The target is large ribosomal subunit protein uL13 from Pelotomaculum thermopropionicum.

Target sequence: MKTFMAKPQDIKNRKWYVLDAEGKVLGRLAAEAARILRGKHKPDFTPHVDTGDHVIVINAEKVVLTGKKLRDKKYIRHSGYPGGLKVMNYEKLMKTRPELAVEKAIVGMLPHNRLGSRMAKKLKVYRGPEHPHQAQKPEPWQAL

Starting minibinder sequence: DNQERLERLFQRAFRIIYRAEEQGDNEIEEDAMLLNMMIQLLMEEGEEDPDFEELEEMLEELEREQNQ

Structure prediction before any mutation:
């Protein structure tokens, strides 16, 4: 007997975690961040309820992109298509806007629905080591 | 319409990423993530003429690699 206007079950339990991207492979970092945002790290995980926590990613500029080797092999064989123009710019994206690249990698691993959109709003990505969320008492995420 | 097709390809790439993570296949995971980022950029900029054949071929290749 709850109204959809009342949702106290998921607000009081949300934590803030810091993921340090330095030296981390982008795909692994994004999977870990998505798991936290979805709440899969919690014992009370419920697939239809957003029980996830907030994620702060720092040092996005220092993330490691290993798919670069395999991408180079694939694009040499399949390059030249006009629709691929955005892909050819992602190395520039990583150089100029690494926080955007990390954000899109994480968001791409969230469900594509209203829950996923709400999860994405709990994500903050910063290119350097500092973030403005000290009042939330964020904890370093130790796994992976 | 283009947005809807791009969204379906995005969902496909998402499933490839998820499965690659479960299988521990870092190469497929990174390739699928890059393709997924490309699809996101196409949707964000409102590309009028996405090369759907190329996108689908890339997705199919990754899916075949996962089934090996």

All structures and binding effects described here were predicted by computation, and none was measured.

The first variant combined E27D, E30D and L34M in the binder's second helix, and was predicted to impair binding. In the starting design, Glu30 hydrogen-bonded to target Thr66 and Leu34 lay against target Tyr90, while Glu27 had no stable partner. The variant could not be placed reliably on the target, leaving no new contacts to interpret. The starting design remained the incumbent.

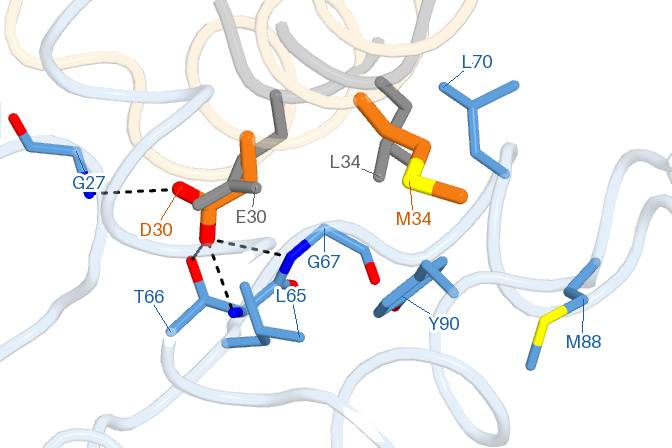
E30D and L34M, with old side chains in gray, new ones in orange and target residues, including Thr66, Leu70 and Tyr90, in blue. Each close-up shows one of several predicted models, with close polar atoms joined by dashes; the text goes by what most predictions agree on, which may be fewer bonds.

With E27D and M33I, the modelled interface improved, and both substitutions were carried forward. Binder residue 27 still made no lasting contact. Ile33 kept the methionine's contact with target Ala105 and exchanged target Leu26 for Gly27. A compact, branched hydrophobe may suit a surface of such small residues, although M33I was not tested alone.

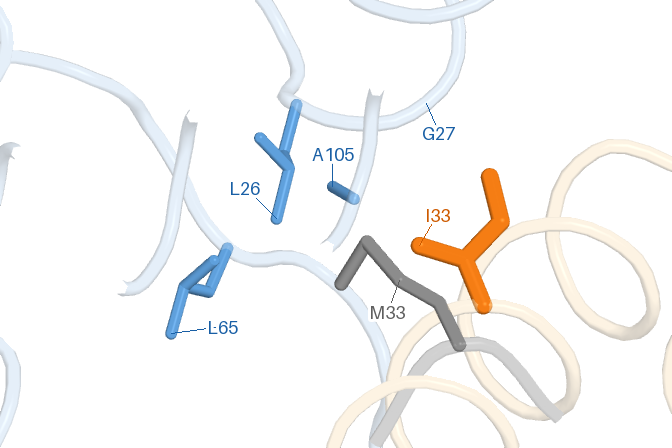
M33I with target Leu26, Gly27, Leu65 and Ala105.

A variant carrying F14L, E21L and E54G was less likely to bind, by the model, and was dropped. In the first helix, Leu14 retained target Met109 but lost the phenylalanine's contact with His112, while Leu21 reached target Arg28 and Ala31. The binder shifted, and its Ile33 and Met37 lost contacts with the target helix bearing Ala101 and Ala105. Glycine may also have destabilized the binder's third helix.

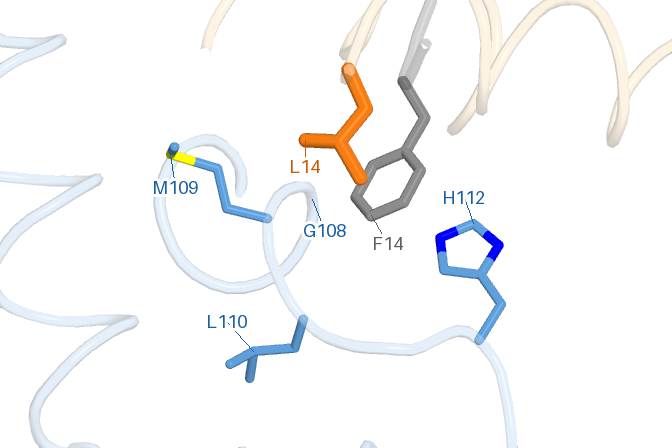
F14L with target Gly108, Met109, Leu110 and His112.

Combining F14L with L34F and Q40M left predicted binding about the same, so the incumbent stayed. Leu14 again held only target Met109. Phe34 gave up target Tyr90 and gained Leu65 and Tyr75, while Met40 traded a hydrogen bond to the target's Lys104 backbone for broader nonpolar contact. The binder moved, and gains and losses apparently balanced.

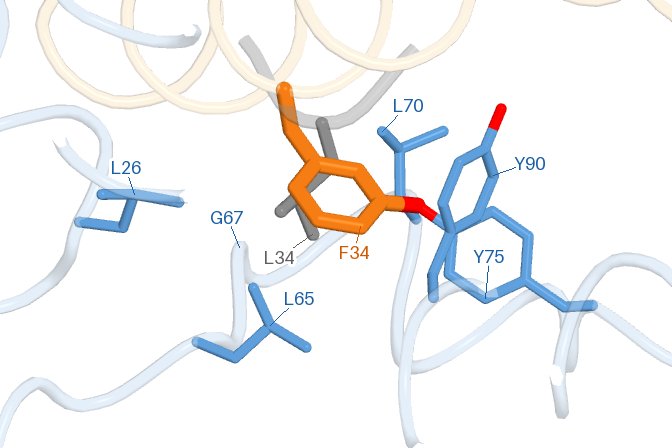
L34F with target Leu65, Leu70, Tyr75 and Tyr90.

The modelled interface deteriorated with M38V and E54D, and neither was kept. The shorter Val38 touched target Val87 and Met88 but no longer reached Tyr90. Asp54, at a previously unengaged position, formed a salt bridge to target Arg77 and hydrogen bonds to His78 and Tyr81. These polar gains may not have repaid the lost packing, which included binder Leu41 against target Lys104 and binder Met58 against target Leu70.

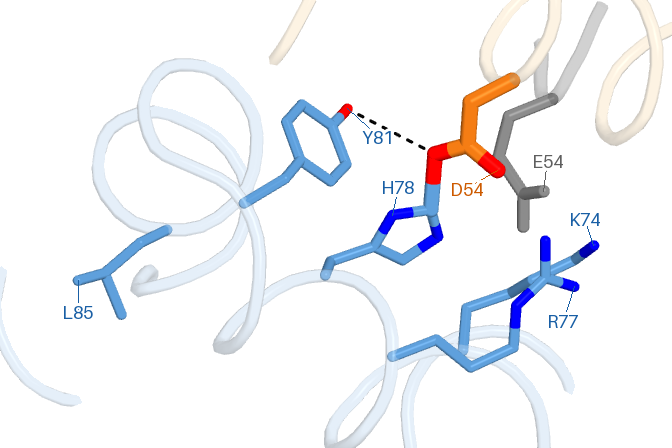
E54D with target Arg77, His78 and Tyr81.

Next came Q11R and E57D, which probably impaired predicted binding and were set aside. Arg11 only grazed target His112, as the glutamine had, and binder residue 57 had no stable partner in either form. The contacts offered no clear explanation.

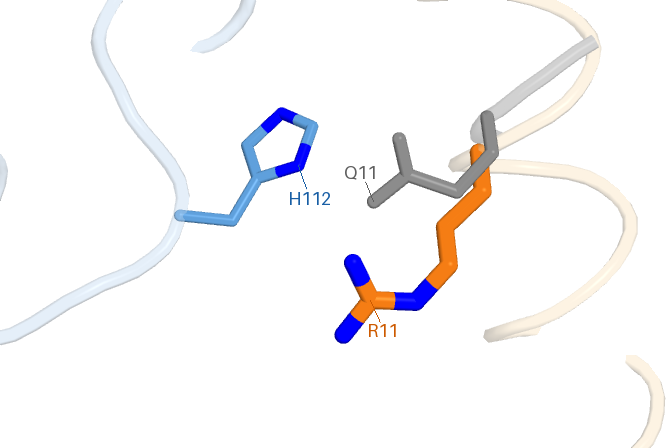
Q11R with target His112.

Pairing F14L with E54M made the design about as likely to bind as the incumbent, by the model, and the pair was not adopted. Met54 found nonpolar contact with target His78 and Met88, but Leu14 merely brushed target Gly108 and Met109. A gain on the binder's third helix may have offset a looser fit on its first.

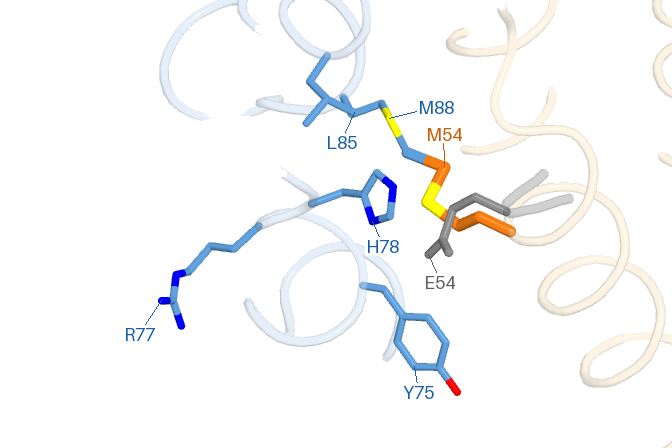
E54M with target His78, Leu85 and Met88.

E30H together with L42D was predicted to impair binding severely, and the variant was discarded. Glu30 had hydrogen-bonded to the backbone of target Gly27, while Leu42 had only skimmed target Lys86. No reliable binding arrangement emerged. A bulky histidine may be a poor replacement for a carboxylate facing backbone amides, and aspartate favors helices much less than leucine does, so either substitution could have been responsible.

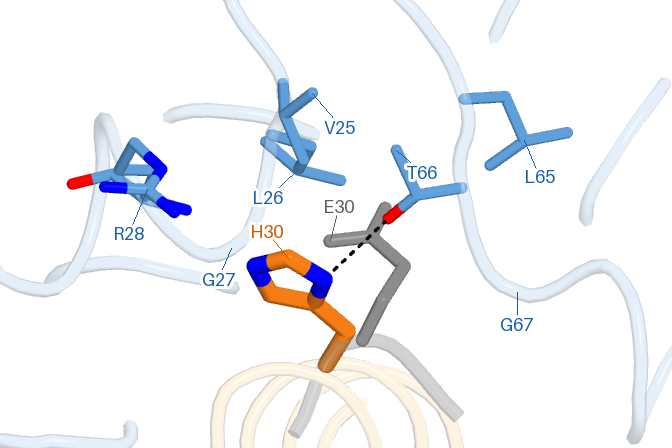
E30H with target Gly27, Leu65, Thr66 and Gly67.

N26D and E29M, near the start of the second helix, made the design more likely to bind, by the model, and it became the incumbent. The local contacts did not explain why: Asp26 had no persistent partner, and Met29 grazed target Gly27 just as the glutamate had. Elsewhere, binder Tyr18 settled against target Met109 and hydrogen-bonded to its backbone, and binder Asp27 met target Lys68, suggesting an indirect benefit.

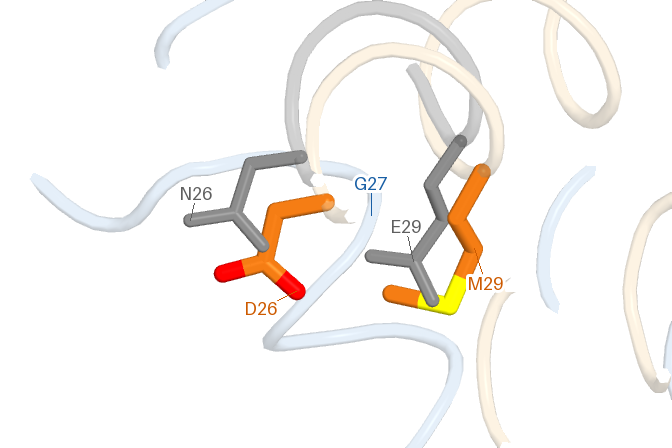
E29M and N26D with target Gly27.

The modelled interface held roughly level with F10Y, F14L and E30D, and the incumbent stood. Tyr10 hydrogen-bonded to the backbone of target Gly108. Asp30 kept the bond to target Gly27 and added bonds to the backbone and side chain of Thr66. Leu14, however, surrendered most of the phenylalanine's contact along target Met109, Leu110 and Pro111, perhaps cancelling those gains.

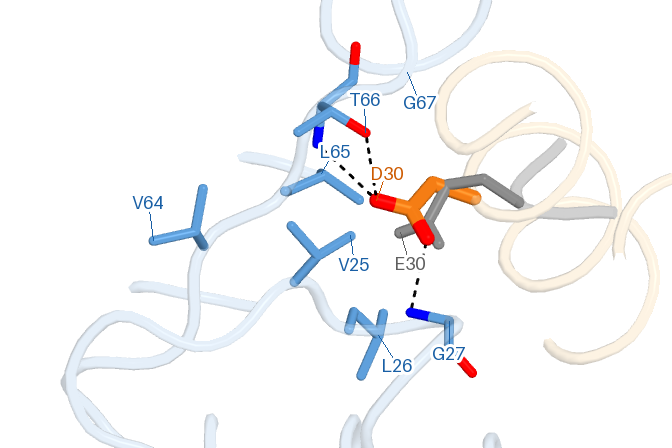
E30D with target Gly27, Leu65 and Thr66.

A variant with E30D, L34M and D49N was predicted to improve binding and took over as incumbent. Asp30 again linked target Gly27 and Thr66, this time with binder Phe14 retained. The shorter acid seemed well placed to accept hydrogen bonds from both stretches of backbone. Met34 lay against target Leu70 and Tyr90 much as leucine had, and Asn49, in a binder loop, made no lasting contact. E30D and L34M had both been in the unsuccessful first variant, so their effect apparently depended on the rest of the binder.

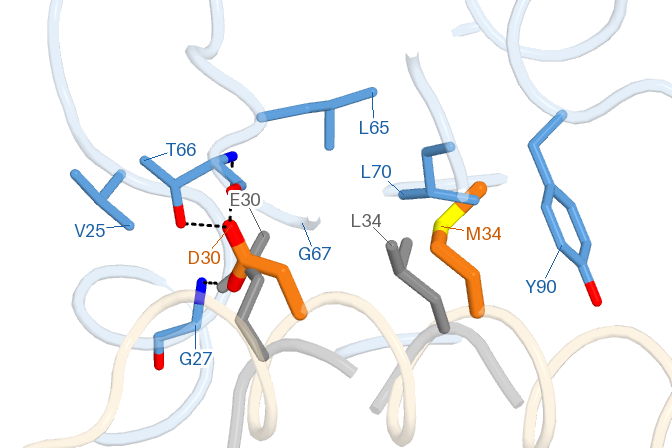
E30D and L34M with target Gly27, Thr66, Leu70 and Tyr90.

D27E, M34F and Q40M brought no appreciable change in predicted binding and were not retained. Glu27 made a salt bridge to target Lys68, and Phe34 extended its position's reach to target Leu26 and Leu65. Met40 again forfeited the hydrogen bond to target Lys104. The hydrophobic patch appeared to have room for a ring, but the combination gave no net benefit.

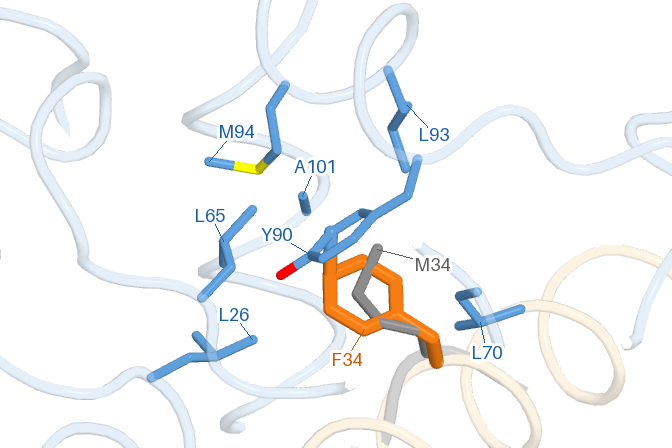
M34F with target Leu26, Leu65, Leu70 and Tyr90.

After F10Y and E57R, the modelled interface improved, and both entered the incumbent. Tyr10 stayed against target His112 but lacked the phenylalanine's contact with Gly108. Arg57, like the glutamate before it, had no stable partner, and binder Met58 lost target Tyr75. These contacts did not account for the improvement.

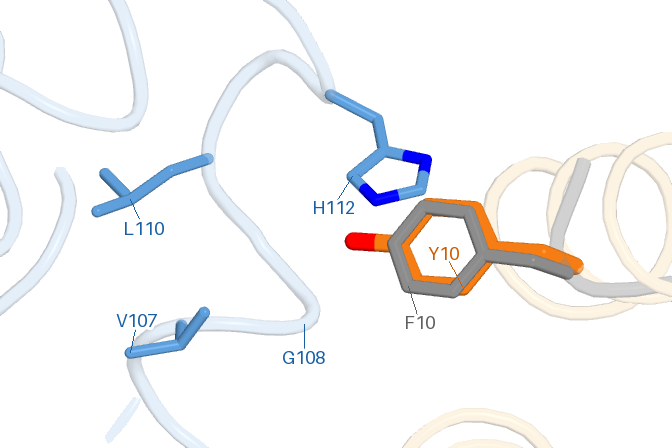
F10Y with target Gly108, Leu110 and His112.

The hydrophobic exchanges M37I, L41M and M58L were predicted to improve binding slightly, and were carried forward. Ile37 kept target Ala101 and Lys104 and added Ala105, while Met41 rested on the same lysine, which leucine had scarcely reached. Leu58 held target Leu70 but released Lys73, and binder Leu42 picked up target Tyr75. A closer fit along the target helix bearing Lys104 could explain the small gain.

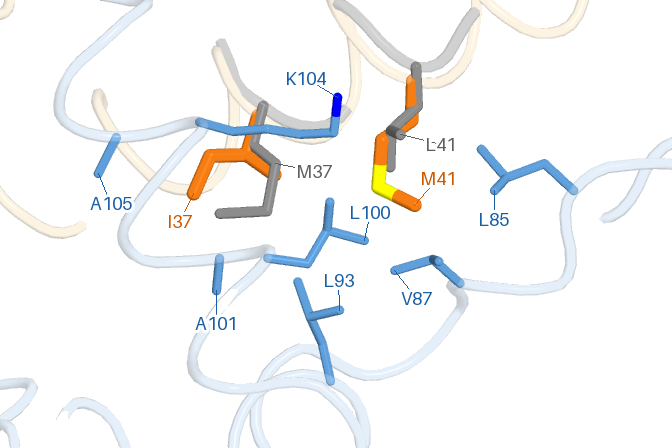
M37I and L41M with target Ala101, Lys104 and Ala105.

With F14G, Q40M and L42M, the design was slightly less likely to bind, by the model, and the incumbent was kept. Gly14 had no side chain to cover target Gly108 and Met109, and nearby binder Tyr18 lost its hydrogen bonds to target Arg38 and Met109. Met40 lacked the bond to target Lys104, and Met42 left target Tyr75. New contacts elsewhere, such as binder Met38 with target Ile76, may have softened the cost.

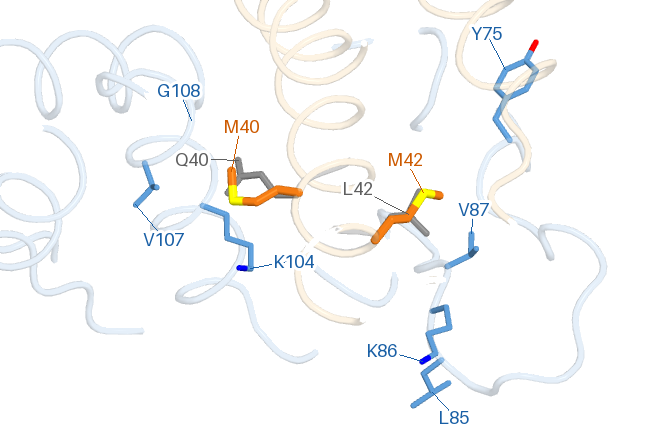
Q40M and L42M with target Tyr75, Lys86, Val87 and Lys104.

Y10H and D31Q caused the modelled interface to deteriorate and were rejected. His10 remained against target His112 and gained a hydrogen bond to it. The larger change was at binder residue 31, where aspartate had bonded to the backbone of target Lys68, Lys69 and Leu70. Glutamine only leaned on Lys69, and the binder shifted. A short carboxylate can gather consecutive backbone amides in a way that a longer, neutral side chain may not, which is a plausible reason for the loss.

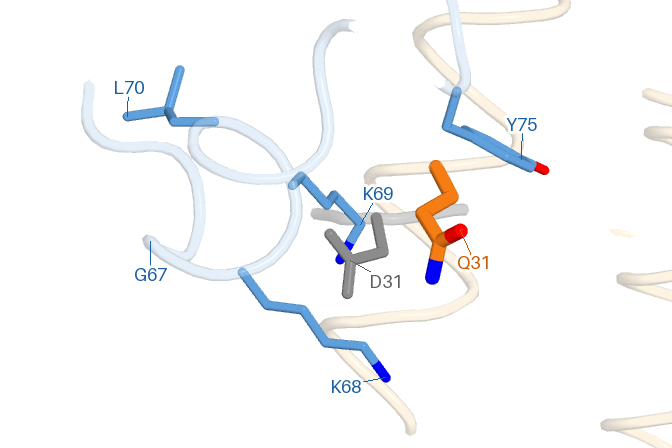
D31Q with target Gly67, Lys68, Lys69 and Leu70.

The pair Q11S and D30T was predicted to impair binding, leaving the incumbent in place. Ser11 gave up only a glancing contact with target His112. Thr30 still hydrogen-bonded to target Thr66 but lost the aspartate's bonds to the Gly27 and Thr66 backbone, and the salt bridge from binder Asp27 to target Lys68 disappeared. A hydroxyl probably could not span the site as the carboxylate had.

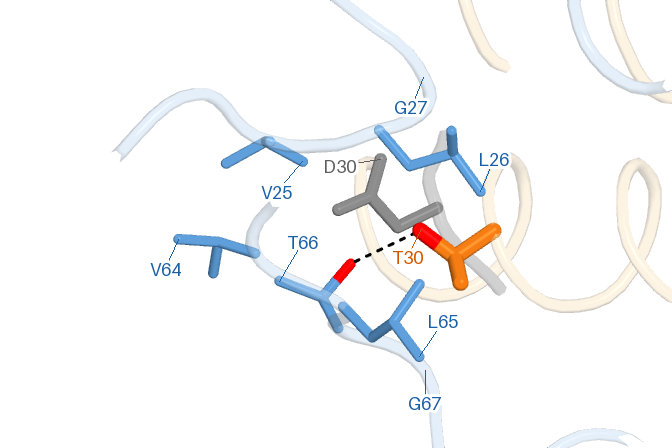
D30T with target Gly27, Thr66 and Gly67.

A variant bearing Y18E and Q40M was less likely to bind, by the model, and was not kept. Tyr18 had covered target Met109 and hydrogen-bonded to its backbone and to Arg38, whereas Glu18 found no stable partner, despite a charge complementary to that arginine. Met40 again lost the backbone bond to target Lys104. Since Q40M had also appeared in variants with little net change, removing the tyrosine was the likelier cause.

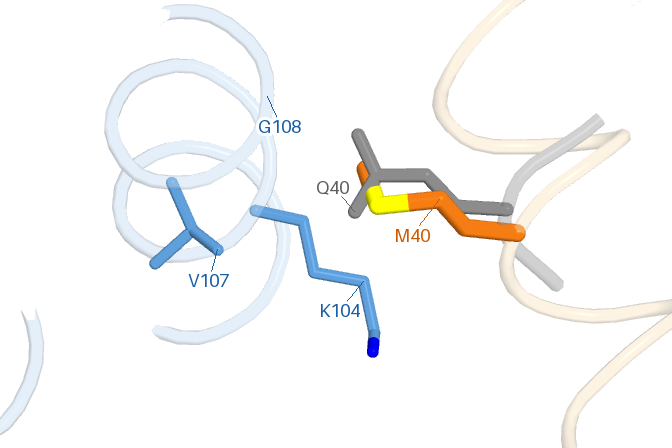
Q40M with target Lys104, Val107 and Gly108.

The best design overall was the incumbent established by M37I, L41M and M58L, which also carried F10Y, N26D, E27D, E29M, E30D, M33I, L34M, D49N and E57R. By the model, it was far more likely to bind than the starting design, and its interface was predicted with confidence.

Final minibinder sequence: DNQERLERLYQRAFRIIYRAEEQGDDDIMDDAIMLNIMIQMLMEEGEENPDFEELERLLEELEREQNQ

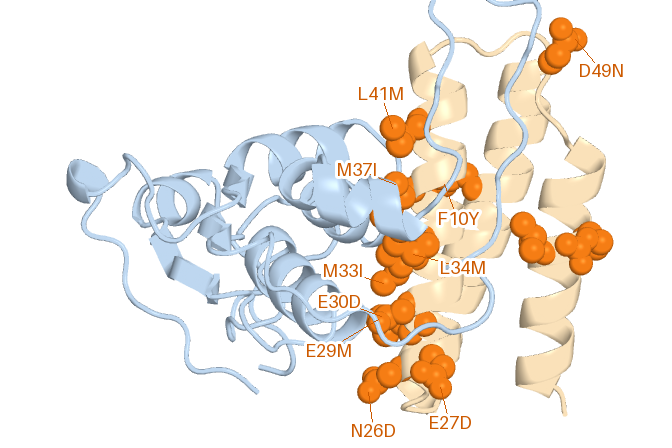
The whole final complex, with the target in pale blue, the binder in pale orange and side chains that differ from the start as orange spheres.

Against this target, the predictions favored a binder whose second helix carried most of the interface, beginning with a cluster of short acids. Binder Asp30 bonded to the target backbone at Gly27 and Thr66, and binder Asp31 to the target loop from Lys68 to Leu70. Beside them, Asp26 and Asp27 paired with target Arg28 and Lys68. Further along, the favored face was hydrophobic, with isoleucines at 33 and 37 around target Ala105 and flexible methionines at 34 and 38 around target Tyr90. Target Lys104 drew on mixed chemistry from the binder: Gln40 for its backbone, Met41 for nonpolar contact and Glu44 for its charge.

On the first helix, the predictions favored aromatics, with binder Tyr10 at target His112, Phe14 over target Gly108 and Met109, and Tyr18 linking target Met109 to Arg38. They argued against neutral replacements for the acids at binder positions 30 and 31, acids in place of Tyr18 or Leu42, and glycine within the helices. No variant with a smaller residue at 14, phenylalanine at 34 or methionine at 40 improved predicted binding, and added contacts were no guarantee of a gain. Because every variant combined substitutions, these preferences remain inferences about side chains acting together.